Fitting a minibinder to a DUF2019 protein

How do you cover a greasy surface that has charges scattered through it? That is the problem posed by this site on a DUF2019 domain-containing protein from Hyphomicrobiales. Its helices and loops set leucine, phenylalanine and methionine beside aspartate and lysine, so a binder has to bury the former while finding acceptable neighbors for the latter.

The target sequence, possibly one domain of a longer protein: MIFRKIRLDAMPVDQLVGRFAAITAAQDDALLGHELTKFNRLFDRMMEVSNELKGRPGDQRRALMALYHHPNMQAQLQAAKLTLAVAPDEARKKIEAIASSRWLPQSGDAGMCLINLDRGIFKPT

The starting design: FYFFLDYEKMTVEQLKKYLEIYRAILKNEVKAGQITEEDFKELLKDGVKAYIKYRAEIIRRNQ

Here is the predicted structure of the unmutated complex.
């Protein structure tokens, strides 16, 4: 499922987090099937949810930290990446744990993120 | 730097698959404004260099 672009401004934060988890689990399925066009569309849907949380009073992206223990590795990794700006120490620790795991492609994605973060190439805002 | 694959234990086909995935990830990050286009170009060059090193290591190992 690609997830249609919808109005997010009416969703409570907990529903946005649930939607984020569903989108990222679908990203994992798309990666397993090597469906990169679908994966790219799902990335856009994920960013829409993240940007909605960012725009809420007090920046509500820290709510994504609940997904650090989600059973899906893609959900964990994307939640960690998108909380780097608001929870840098906790997010980095989570990304390091994923980078040390044997789960591909997420471990490679996490390791690439850490190198790019340390080099100033990846810029969380 | 961004190849965290144990390429010594991977087939060429597996390596190609994951490199395509990592390229797509980086391209999405450019689109989201998390990486500049200029830095993306440099990361792609590094990916080519890593692939060349991998092929050289395979050849060396088979001697």
């Amino acid at each position: 499922m690609i997830f249609r672009k919808i109005r997010l401004d009416a969703m409570p934060v907990d529903q946005l987090v649930g939607r984020f988890a569903a989108i990222t689990a679908a990203q994992d399925d798309a990666l397993l099937g090597h469906e990169l066009t679908k994966f790219n569309r799902l990335f856009d849907r994920m960013m829409e949810v993240s940007n909605e949380l960012k725009g809420r009073p007090g920046d509500q992206r820290r709510a994504l930290m609940a997904l650090y223990h989600h059973p899906n590795m893609q959900a964990q990794l994307q939640a960690a990446k998108l909380t780097l700006a608001v929870a840098p120490d906790e997010a980095r620790k989570k990304i390091e744990a994923i980078a040390s795991s044997r789960w591909l492609p997420q471990s490679g994605d996490a390791g690439m993120c850490l190198i790019n973060l340390d080099r100033g190439i990846f810029k969380p805002t | 730097f961004y190849f965290f694959l144990d390429y010594e234990k991977m087939t060429v086909e597996q390596l190609k698959k994951y490199l395509e995935i990592y390229r797509a990830i980086l391209k999405n990050e450019v689109k989201a404004g998390q990486i500049t286009e200029e830095d993306f170009k440099e990361l792609l060059k590094d990916g080519v260099k890593a692939y060349i090193k991998y092929r050289a290591e395979i050849i060396r190992r088979n001697q």

Every structure and binding effect here is inferred by computation, and none is observed in an experiment. The binder lays its first helix across the site, with further contacts from its N-terminal loop, a connecting loop and its second helix. Each variant is built on the best design so far, the working design, and compared with it.

What does E29Q do? In the binder's first helix, E29 forms a salt bridge with the target's K81 and rests against its F122, while sitting near the like charge of its D109. The variant scores above the starting design and becomes the working design. Q29 keeps the F122 contact and gives up the salt bridge. Nearby, binder A24 gains the target's F39, while binder I21 and Y22 lose its P105. Glutamine is a neutral near-match for glutamate, so relief from repulsion by D109 probably outweighs the lost attraction.

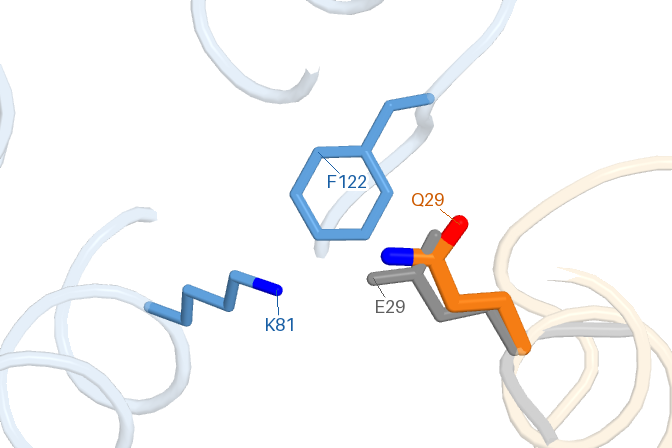
E29Q near the target's K81 and F122, with the old side chain in gray, the new one in orange and target residues in blue. These views use one predicted model apiece and draw its polar contacts as dashes; the text follows the consensus of the predictions, so the two can differ.

How about E20D, a shorter acid in the first helix? Binder E20 lies against the target's H34 and hydrogen-bonds to it. The score is essentially unchanged, and E20 stays. Aspartate makes both contacts too, which suggests that either acid can reach the histidine.

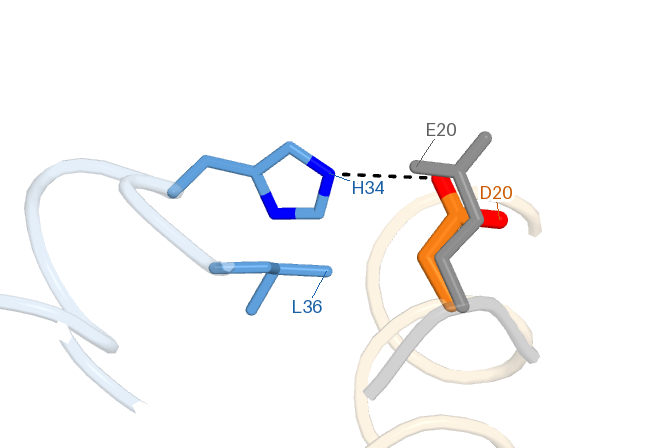
E20D with the target's H34 and L36.

What happens with I25A? Midway along the first helix, binder I25 packs against the target's F39 and D109. The modelled interface deteriorates sharply, and the substitution is dropped. A25 holds no lasting contact, and binder F4, A24 and N28 lose their packing against the target's G108, F39 and N40, respectively. Isoleucine's branched hydrocarbon appears to fill a space that a methyl group cannot, helping to seat the rest of the helix.

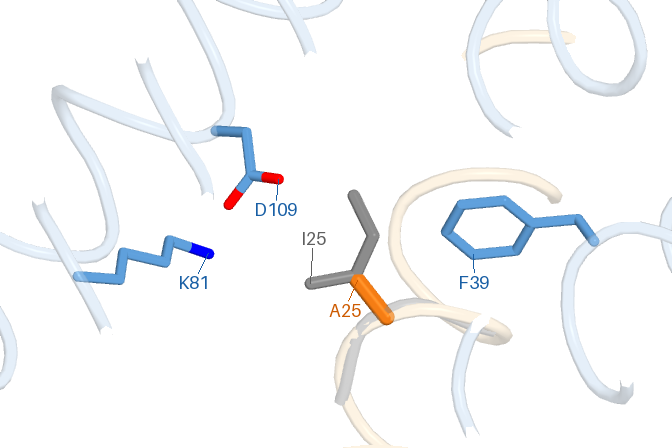
I25A with the target's F39, K81 and D109.

And A50L, in the second helix? Binder A50 has no regular contact with the target. The variant scores level with the working design and is set aside. Leucine does not reach the target either, so its extra bulk presumably has nothing there to bury.

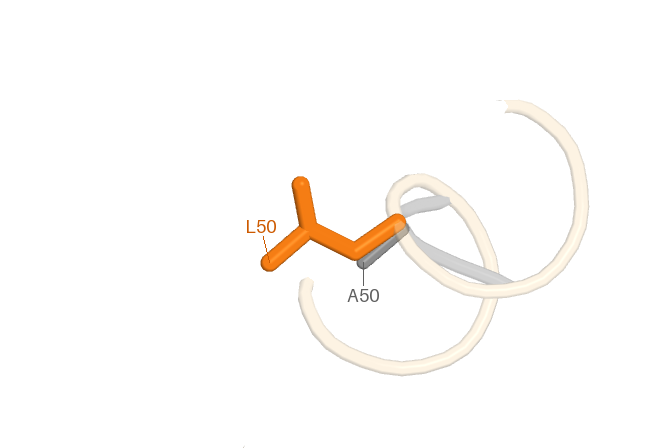
A50L, with no target residue close enough to draw.

What comes of pairing Q29V with Q34N? Both binder glutamines touch the target's F122, and Q34, in the connecting loop, also makes a backbone-to-backbone hydrogen bond with its K123. By the model, this variant is far less likely to bind, so both glutamines remain. No reliable bound arrangement emerges, leaving no new contacts to read. Shortening two side chains around F122 may weaken this end of the interface, but neither substitution can be singled out.

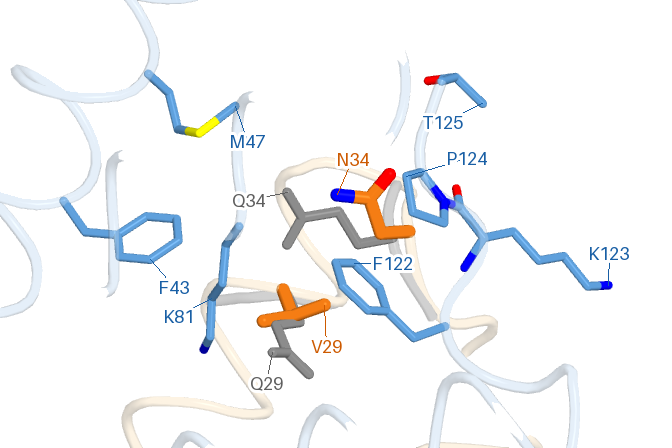
Q29V and Q34N with target residues including F43, M47, K81, F122 and K123.

How does L43F fare? In the working design, L43 of the binder's second helix touches the target's N116. The variant is inferior by the score and is not kept. The new phenylalanine reaches the target's M112 as well as N116, but the binder shifts. Its I21 and Y22 regain the target's P105, while its F4, A24 and Q29 lose the target's G108, F39 and F122. The rigid ring may fit only by displacing useful packing elsewhere.

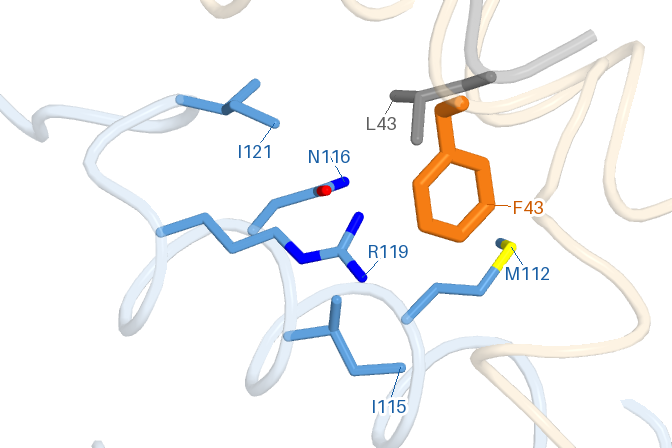
L43F with the target's M112, I115, N116, R119 and I121.

What about E20L together with I21N? Binder E20 hydrogen-bonds to the target's H34, and binder I21 now lies against its L31 and H34. The variant is expected to be a much weaker binder and is discarded. L20 only grazes the target's L36, and N21 retains just L31. Binder F4, I25 and N28 also lose contacts. Removing a hydrogen bond and putting a polar amide against leucine could each be costly, and the pair does not tell us which matters more.

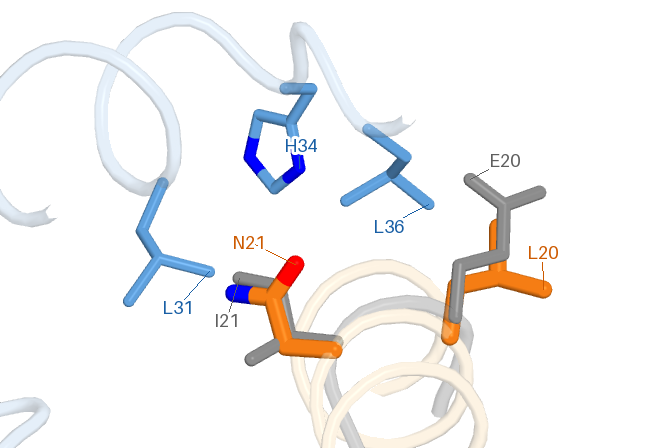
E20L and I21N with the target's L31, H34 and L36.

What if I25A comes with K31A? Binder I25 rests on the target's F39 and D109, and binder K31, late in the first helix, forms a salt bridge with its D44. This variant scores far below the working design, which stands. The model cannot place the binder with confidence. Since I25A alone already causes a large drop, the result says little about the worth of the salt bridge.

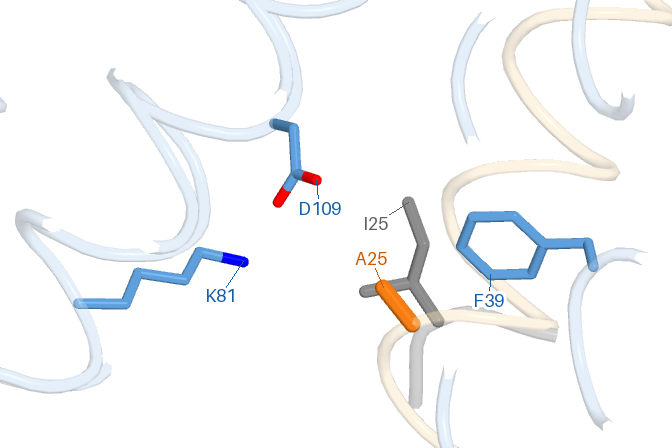
I25A with the target's F39, K81 and D109.

What do Y2M and L44W do together? Binder Y2 is in the N-terminal loop and L44 in the second helix, and neither touches the target consistently. The modelled interface improves, and both substitutions join Q29 in the working design. M2 and W44 make no lasting target contact either, though binder F1 picks up the target's P105. An indirect effect on the binder's fold or loop position is possible, but the contacts do not settle the cause or which substitution is responsible.

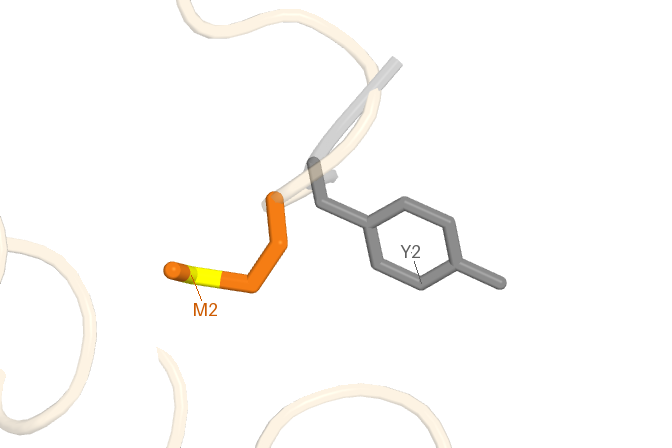
Y2M, with no target residue near enough to draw.

How do Y22W and I35F compare? Binder Y22, in the first helix, touches the target's M112, and I35, in the connecting loop, touches its I121 and F122. The pair scores about the same as the working design and is left behind. W22 stays on M112, while F35 adds the target's N116 to the existing contacts. Binder F4 and A32 gain packing, but binder F1, L26 and Q29 lose some. The larger rings seem to redistribute contact with no net benefit.

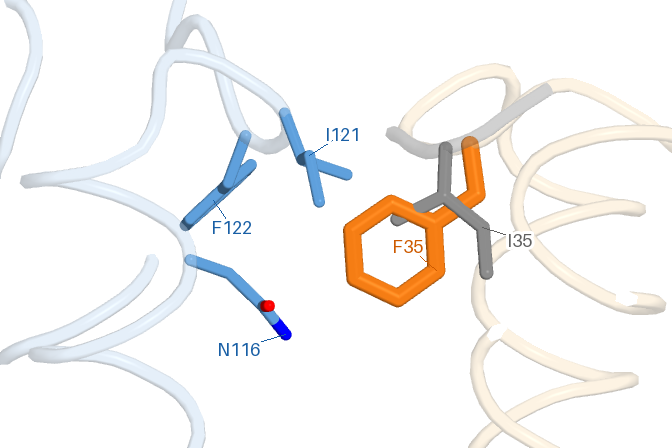
I35F with the target's N116, I121 and F122.

What changes with K17Y? Binder K17, in the first helix, leans on the target's H34. The variant is about as likely to bind, by the model, and lysine stays. Tyrosine touches the target's H34 and L36 and hydrogen-bonds to the backbone of its L31, but binder E20 loses its hold on H34. One set of interactions apparently replaces another of similar value.

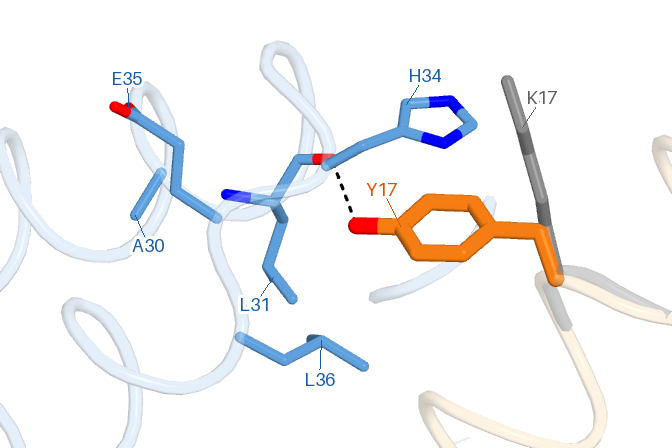
K17Y with the target's A30, L31, H34, E35 and L36.

What about F1M with Y18S? Binder F1 spans the target's P105, G108, D109 and M112, while Y18, in the first helix, covers its L104 and P105. The score hardly moves, and neither substitution is adopted. M1 touches only M112, and S18 has no persistent contact. Binder M2 moves onto the target's G111, M112 and I115 as binder F4 lets go of its G108, G111 and I115. The loop seems able to swap one hydrophobic side chain for another, which may cushion the losses.

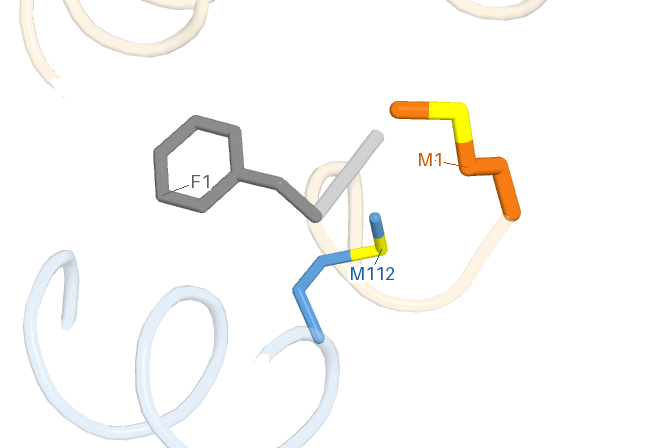
F1M with the target's M112, with the old binder laid onto the new pose.

And F1L by itself? The binder's phenylalanine again starts out across the target's P105, G108, D109 and M112. The modelled interface neither improves nor deteriorates appreciably, so F1 remains. Leucine keeps P105 and G108, and binder F4 takes up M112. An aromatic ring looks optional here, perhaps because a neighbor can cover some of the vacated surface.

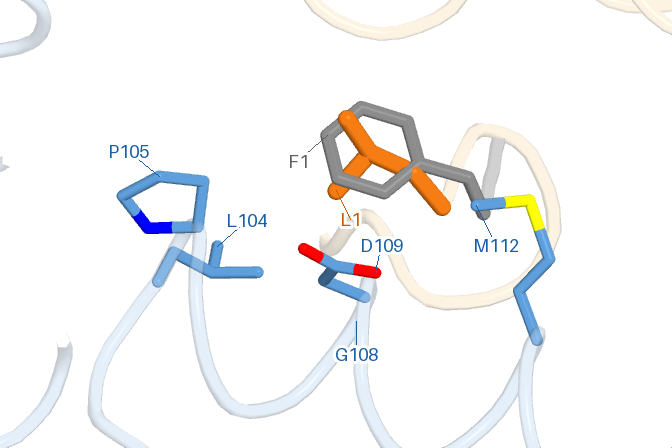
F1L with the target's L104, P105, G108, D109 and M112.

What follows from T36I and D39E? Binder T36, in the connecting loop, just brushes the target's K123, and binder D39, in the second helix, sits against its I121. The variant scores on a par with the working design and is not taken forward. I36 remains marginal, while the longer E39 keeps I121 and forms a salt bridge with K123. That ion pair may add little because water competes for both charges.

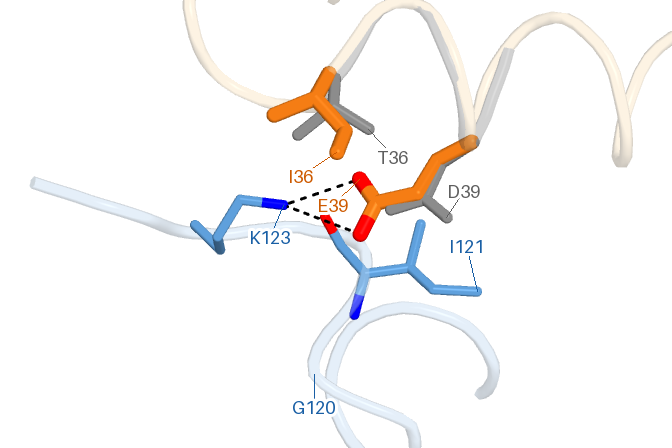
T36I and D39E with the target's G120, I121 and K123.

How does K17R do alongside I52K? Binder K17 touches the target's H34, whereas I52, in the second helix, has no stable target contact. Predicted binding is much the same, and the working design holds. Arginine lies against H34 as lysine does, and K52 stays clear of the target. With the contacts preserved, there seems little to separate the two designs.

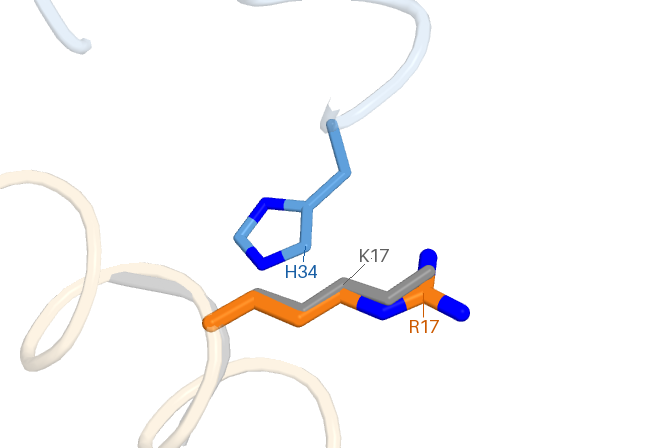
K17R with the target's H34.

What happens when A24E is combined with A32K? These alanines in the binder's first helix sit against the target's F39 and F43, respectively. The variant is far inferior by the score, and both alanines stay. E24 touches the target's L36 and hydrogen-bonds to its N40, and K32 touches its M47, but both phenylalanine contacts vanish. Binder I25 also loses F39. Long, charged side chains probably disrupt close packing on these rings, though the two effects cannot be separated.

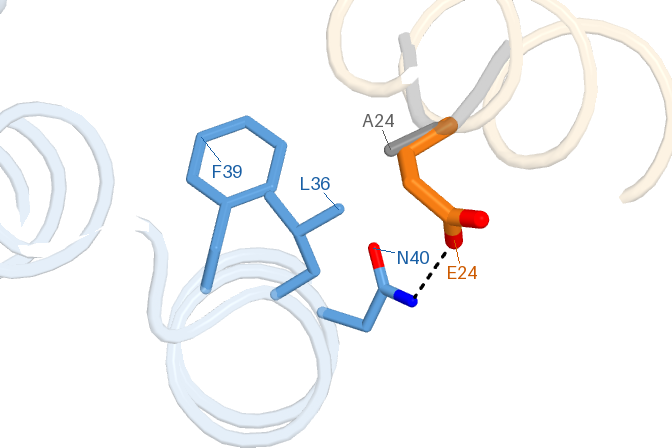
A24E with the target's L36, F39 and N40.

The best design overall carries E29Q, Y2M and L44W. It scores far above the starting design, and its interface is predicted with confidence.

Its sequence: FMFFLDYEKMTVEQLKKYLEIYRAILKNQVKAGQITEEDFKELWKDGVKAYIKYRAEIIRRNQ

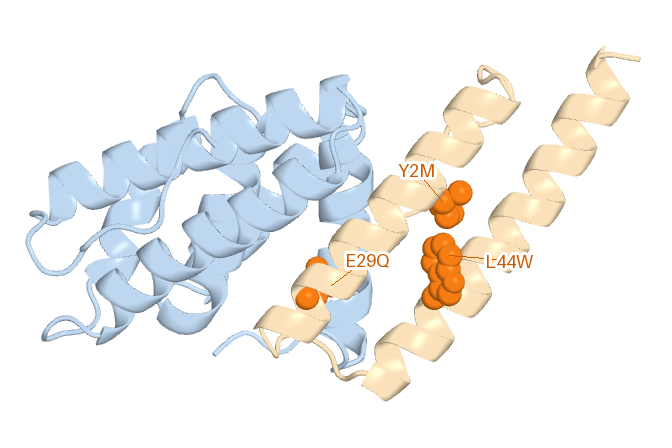
The final complex, with the target in pale blue, the binder in pale orange and the side chains that differ from the start as orange spheres.

So what does this target want? The predictions favor a first helix that packs closely on its hydrophobic surface. The clearest requirement is a substantial hydrophobic side chain at binder position 25, against the target's F39. At binder position 29, near the target's K81 and D109, neutral glutamine is preferred to glutamate. Paired substitutions suggest, less firmly, keeping small residues at binder positions 24 and 32, a hydrophobic one at 21, an acid at 20 for the target's H34, and glutamine at 34 beside its F122.

The binder's N-terminal loop covers the target's surface from P105 to I115 and appears flexible about which hydrophobic residues do the job, while binder position 17 accepts lysine, arginine or tyrosine. M2 and W44 are favored as a pair, for uncertain reasons. The predictions argue against shrinking binder I25, enlarging binder L43 to phenylalanine, or placing charges at both alanines that face the target's F39 and F43. They also give little reward for a new hydrogen bond or salt bridge at the edge of the site.